Changes to a minibinder against the bacterial endoribonuclease YbeY

Target sequence: MLVEIINQQRTEKIAKKEWKEFALSVLQALSLEQVETTIVFVGDRKIKALNKEFRNINKPTDVLSFSYQTTETTANNEPIEEKLYAHLASFAGNYLGDVVISTQTAVVYAKKLGLTFNEEIKVLILHGLLHLCGYDHERDNGEMDELEQKLRKQLLGFTTLNIPSDS

Starting binder sequence: NKEYDKIEDEAKKYIEELRKIRKSGLGIKEHFLILRIIFLMKLLAAIIVGDKKGDKKLVKEAKKLYKKVKKLMKKLLKGVEEQKKKQ

All structures and effects described here were predicted by computation and judged at the binding interface, and none was measured.

Round 1 took the starting binder as the template, the design to beat, and changed L to A at position 18, where the leucine in the first helix lay against target F91. Predicted affinity decreased sharply. The variant could not be placed reliably on the target, suggesting that alanine is too small to cover the aromatic ring as leucine did.

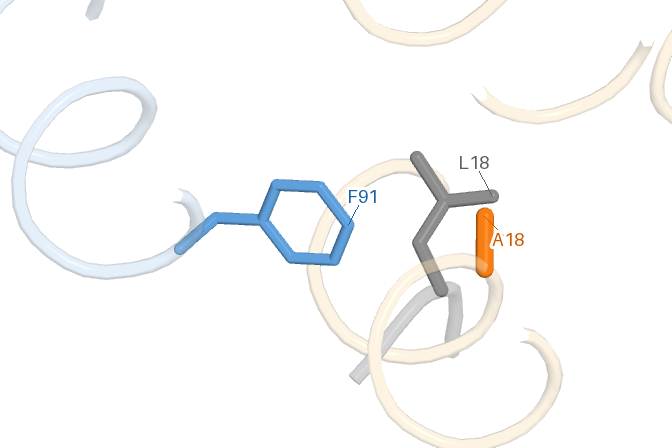
L to A at position 18, overlaid on the template's pose near target F91, with the old side chain gray, the new one orange and the target blue. Only one of the repeated predictions is pictured each time, with dashes for its possible hydrogen bonds; some don't hold up in repeat predictions, and the text doesn't count them.

Round 2 changed R to E at position 19, I to L at 28 and I to L at 48. R19 had hydrogen-bonded to target S90 and touched F91, I28 had met target I6 and Q8, and I48 had grazed target E82. Together these decreased predicted affinity. E19 kept F91 but lost the hydrogen bond, L28 kept the same partners, and L48 brushed target L84. An acid beside an aromatic ring may be unfavorable, though no single change can be blamed.

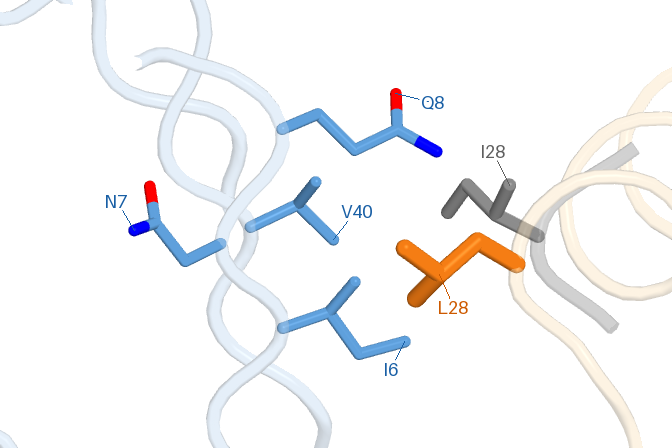
I to L at position 28, with target I6, N7, Q8 and V40.

Round 3 changed K to V at position 12, where the lysine rested on target H87. A large increase in predicted affinity followed, and this became the template. V12 touched target K83 as well as H87, and binder E8 gained hydrogen bonds to the backbone of target K83 and L84. Removing a positive charge near K83 and supplying a compact nonpolar group probably let the helices sit together better.

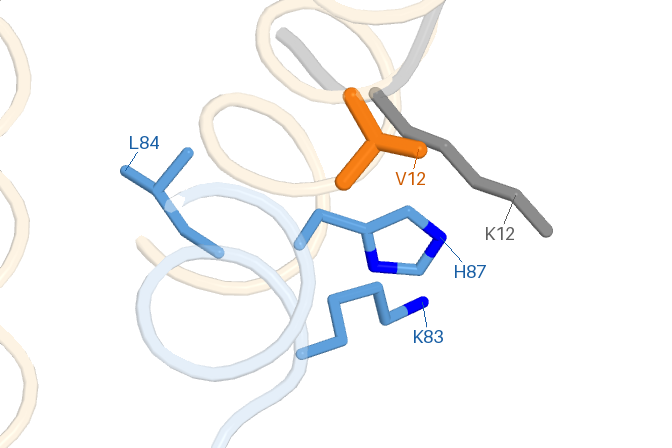
K to V at position 12, with target K83, L84 and H87.

Round 4 changed R to M at position 19 and I to V at 38. The arginine had bonded to target S90 and touched F91, while the isoleucine, in the second helix, met target Y68 and F91. Predicted affinity increased, and both changes were carried forward. M19 lay against S90 and F91 without the hydrogen bond, and V38 kept its aromatic partners. Binder V12 and I15 reached target L84, although E8 lost its backbone bonds. Nonpolar contact may matter more here than the S90 bond, but the credit is shared.

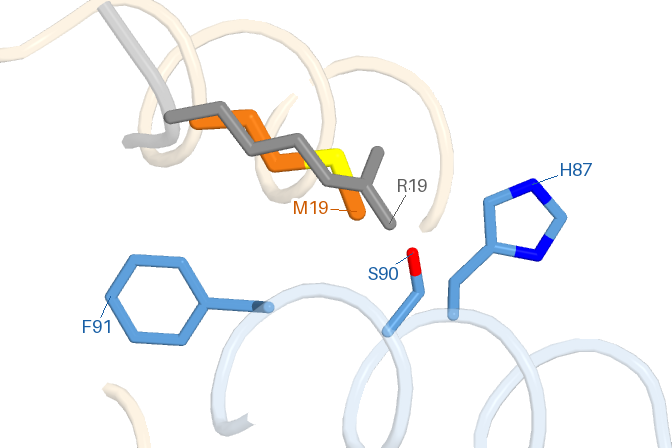
R to M at position 19, with target H87, S90 and F91.

Round 5 changed H to R at position 31 and returned V to I at 38. H31 had touched target I6 and T38 and hydrogen-bonded to D98, and V38 had met target Y68 and F91. The pair decreased predicted affinity. R31 formed salt bridges with target E4 and D98 and hydrogen bonds to T38 and Y95, while I38 kept the same partners. However, binder I28 lost target I6, and binder F32 lost target V40. The larger side chains may have gained polar bonds at the expense of close packing.

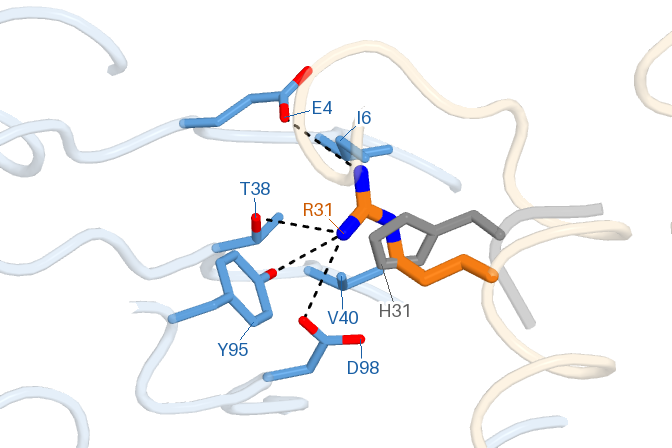
H to R at position 31, with target E4, I6, T38, V40, Y95 and D98.

Round 6 changed M to L at position 41, which contacted target L88. Predicted affinity was essentially unchanged, so the template kept methionine. Leucine met L88 too, and either nonpolar side chain seemed to serve.

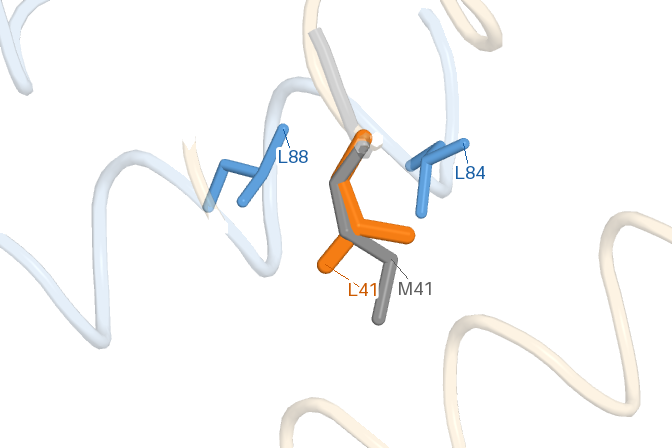
M to L at position 41, with target L84 and L88.

Round 7 changed I to V at position 15, F to M at 39 and V to I at 69. I15 had touched target L84, H87 and L88, F39 had met target F54, and V69, in the third helix, had no consistent target contact. Predicted affinity decreased greatly. The binder shifted, V15 lost steady contact, and the salt bridge from binder D9 to target K83 disappeared. M39 reached target F54 and F66, while I69 stayed off the interface. The loss probably reflected the shift, whose cause the contacts did not reveal.

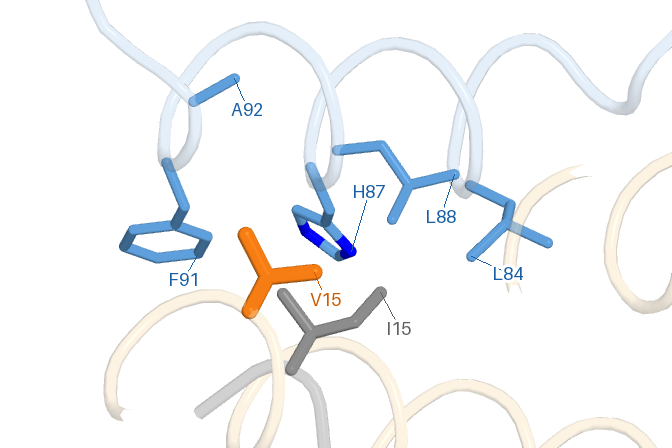
I to V at position 15, with target L84, H87, L88, F91 and A92.

Round 8 changed E to R at position 8, A to P at 11 and F to N at 39. E8 had sat near the like charge of target E82, A11 against target L84, and F39 against target F54. The result was a decrease in predicted affinity. R8 made a salt bridge with E82, P11 still touched L84, and N39 met target F54 and F66. Proline's strain on a helix, or a polar amide among aromatic rings, may have outweighed the better charge pairing.

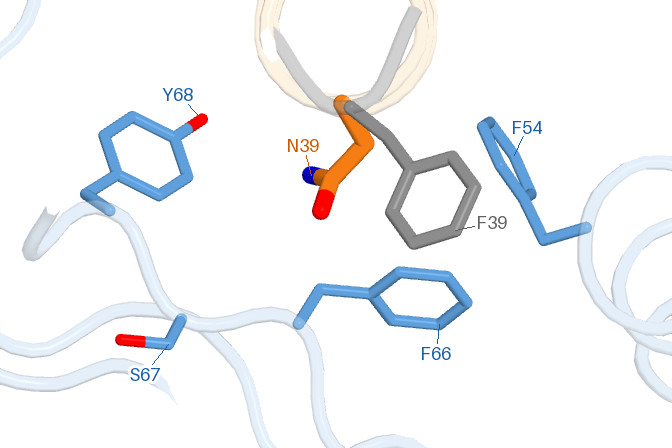
F to N at position 39, with target F54, F66, S67 and Y68.

Round 9 changed K to R at position 6, I to V at 15 and F to M at 39. K6 had no lasting target contact, I15 had met target L84, H87 and L88, and F39 had met target F54. Predicted affinity increased, and this variant became the template. R6 stayed clear of the target, V15 held H87 and L88, and M39 spread across target F54, F66 and Y68, perhaps helped by its flexibility. Round 7 shared the changes at 15 and 39, so the opposite outcomes turned on positions 6 and 69. Neither touched the target, and the contacts leave the difference unexplained.

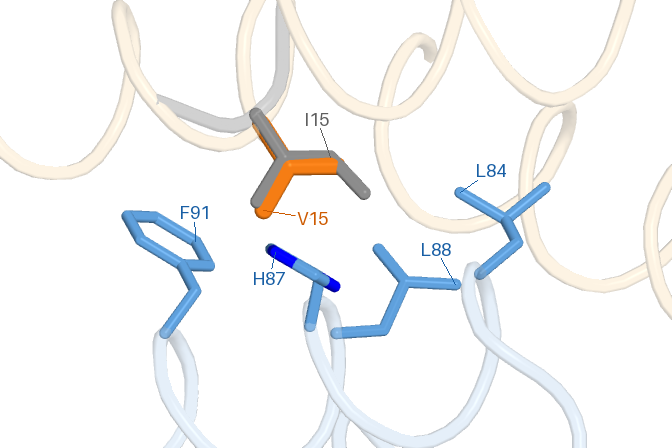
I to V at position 15, with target L84, H87, L88 and F91.

Round 10 changed A to E at position 11 and R to L at 36. A11 had touched target L84, while R36 formed a salt bridge with target E53 and lay against F54. Predicted affinity decreased steeply. No dependable binding arrangement emerged. Placing a charge against leucine and removing the salt bridge were both plausible causes.

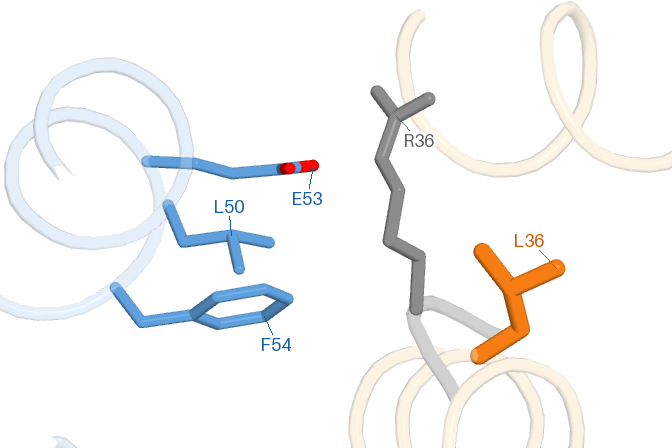
R to L at position 36, overlaid on the template's pose near target L50, E53 and F54.

Round 11 changed F to R at position 32, L to K at 35 and A to G at 46. F32 had contacted target V40, K46 and L50. L35 had touched target F66 and D98, with a backbone hydrogen bond to Y68, and A46 had skimmed target Y85. There was a large decrease in predicted affinity, and the binder's placement became uncertain. Positive charges were probably ill suited to this largely nonpolar patch, and glycine may have loosened the helix.

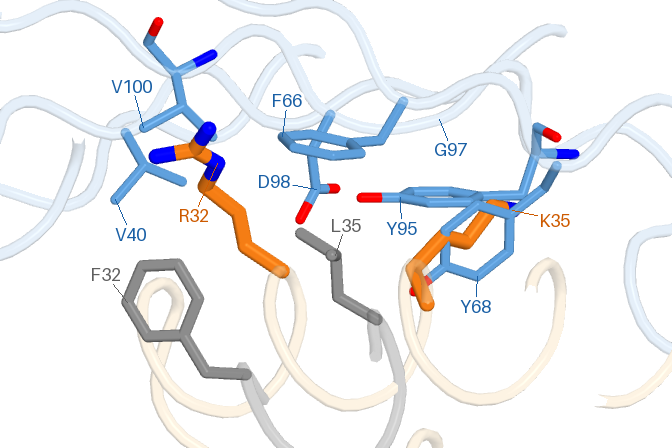
L to K at position 35 and F to R at 32, overlaid on the template's pose near target V40, F66, Y68, Y95, G97, D98 and V100.

Round 12 changed D to E at position 9 and L to F at 44. D9 had formed a salt bridge with target K83, and L44 had rested on target L84. Predicted affinity decreased markedly, with no trustworthy model of the complex. Both replacements preserved chemical character but added size, so crowding or a misplaced salt bridge could have been responsible.

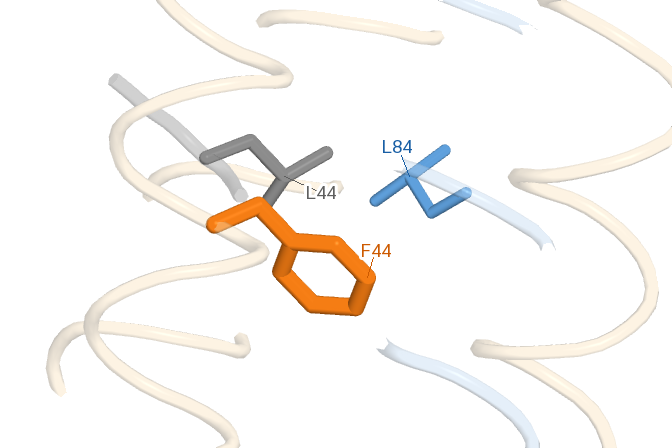
L to F at position 44, with target L84.

Round 13 changed I to T at position 28, F to L at 32 and I to M at 34. I28 had met target I6 and Q8, F32 target V40, K46 and L50, and I34 target F91. These changes greatly decreased predicted affinity and left the binding position unresolved. Threonine and leucine offered less nonpolar surface than their predecessors, which may have weakened this end of the second helix's interface.

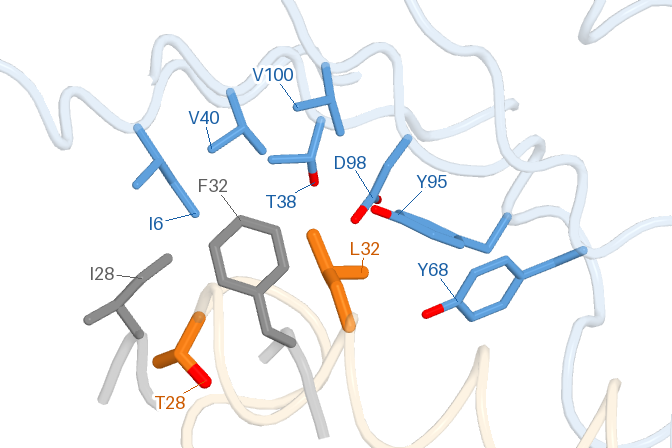
F to L at position 32 and I to T at 28, overlaid on the template's pose near target I6, T38, V40, Y68, Y95, D98 and V100.

Round 14 changed R to Y at position 36, where arginine paired with target E53 and touched F54. By itself this produced a large decrease in predicted affinity. Tyrosine touched both and hydrogen-bonded to E53, but the binder moved and its D9 lost the salt bridge to target K83. Together with round 10, this suggested that a neutral side chain cannot replace the positive charge opposite E53.

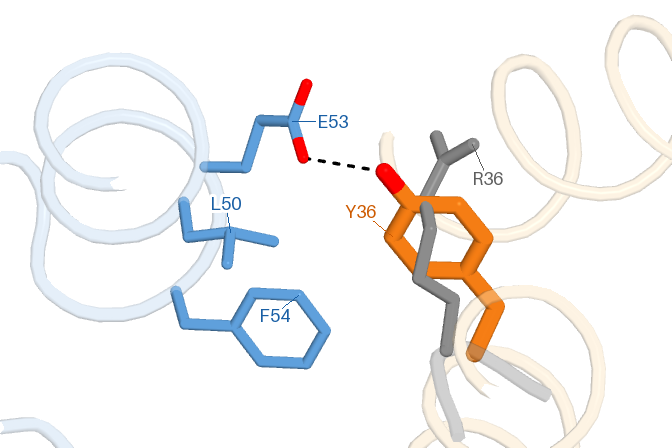
R to Y at position 36, with target L50, E53 and F54.

Round 15 changed K to S at position 42, where lysine hydrogen-bonded to the backbone of target S67 and Q69. Predicted affinity decreased substantially. Serine only grazed target T70 and was presumably too short to reach the backbone carbonyls.

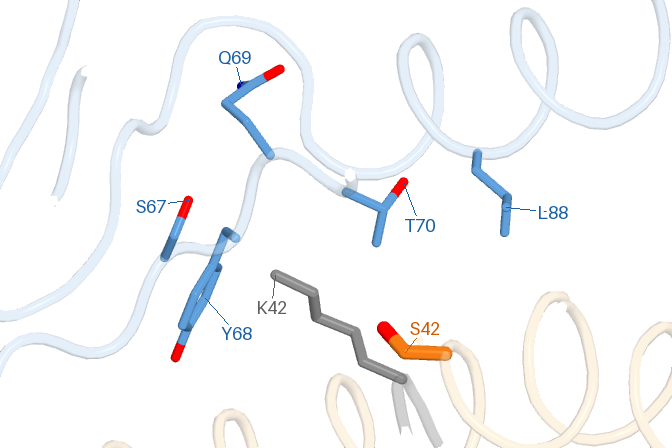
K to S at position 42, with target S67, Y68, Q69, T70 and L88.

Round 16 changed L to A at position 18 and V to L at 38. Both old residues had touched target F91, and V38 also met Y68. The combination sharply decreased predicted affinity. The new residues kept those partners, but the binder shifted, losing the contacts of its D9 with target K83 and its A11 with target L84. Extra bulk at 38 apparently could not make up for the shortened side chain at 18.

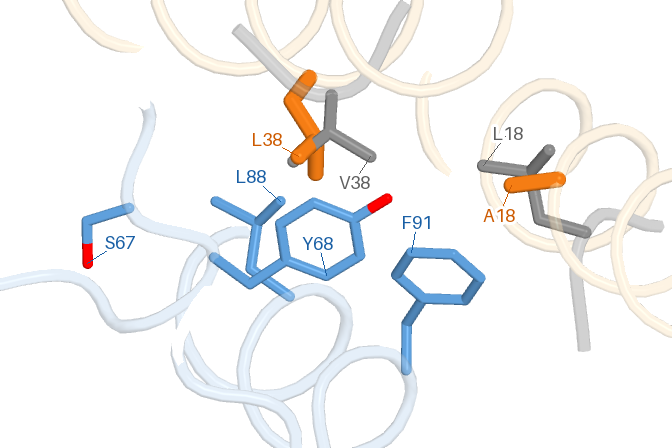
V to L at position 38 and L to A at 18, with target S67, Y68, L88 and F91.

Round 17 changed E to L at position 8 and K to H at 42. In this template E8 lay along target E82, K83 and L84 and bonded to the backbone of the latter two, while K42 bonded to the backbone of target S67 and Q69. Predicted affinity showed a large decrease. L8 made no persistent contact, and H42 touched target T70 and L88 without lysine's bonds. Losing backbone bonds at both sites was the likely cost, consistent with round 15.

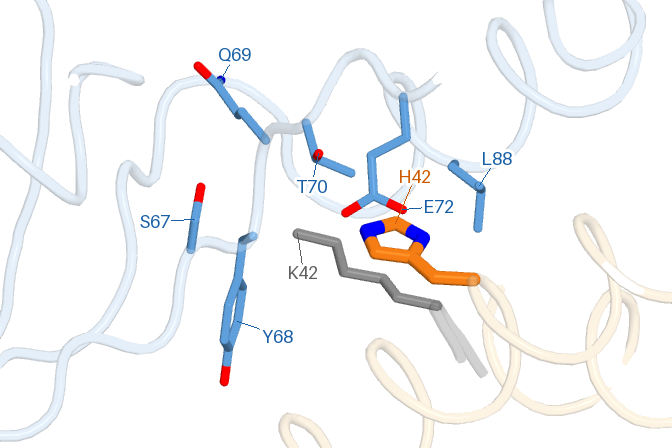
K to H at position 42, with target S67, Y68, Q69, T70, E72 and L88.

Round 18 changed E to K at position 16, which lightly touched target H87. Predicted affinity stayed about level, and the change was not kept. K16 settled against H87 while binder M19 lost that contact, so the two effects may have cancelled.

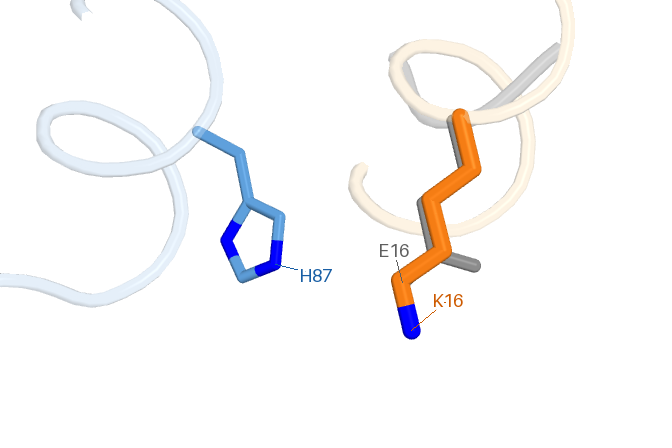
E to K at position 16, with target H87.

The best design overall came from round 9, with a confidently modelled interface and a large increase in predicted affinity over the start. It carried K to R at position 6, K to V at 12, I to V at 15, R to M at 19, I to V at 38 and F to M at 39.

Final binder sequence: NKEYDRIEDEAVKYVEELMKIRKSGLGIKEHFLILRIVMLMKLLAAIIVGDKKGDKKLVKEAKKLYKKVKKLMKKLLKGVEEQKKKQ

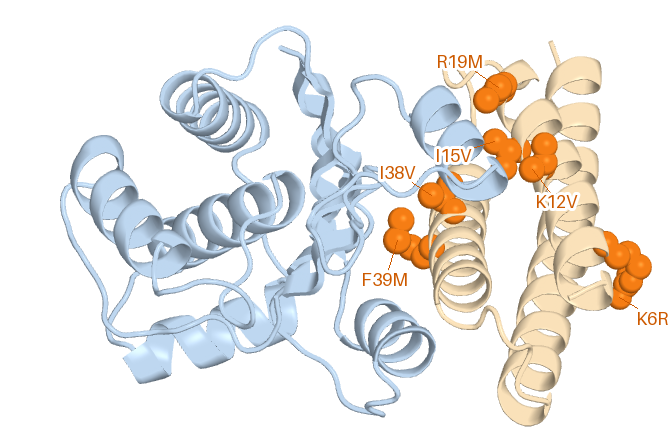
The final complex, with the target pale blue, the binder pale orange and the side chains that differ from the start as orange spheres.

The predictions favor a binder that lays nonpolar side chains along the target helix bearing L84, H87, L88 and F91. Valine at binder position 12 was the clearest gain, leucine at 18 appeared necessary, and methionine or leucine served at 41. V15, M19, V38 and M39 belonged to favored combinations, with the last two facing the target's aromatic cluster of F54, F66, Y68 and F91. Binder I28, F32 and L35 look worth keeping hydrophobic and at their present size, though they were only changed in combination.

Among polar contacts, the predictions favor arginine at binder position 36 opposite target E53 and lysine at 42 reaching the backbone of target S67 and Q69. Binder E8, D9 and H31 supported the interface on less direct evidence. The predictions weigh against charges on nonpolar patches, proline within the first helix and added bulk near target L84, and extra salt bridges did not by themselves ensure higher predicted affinity.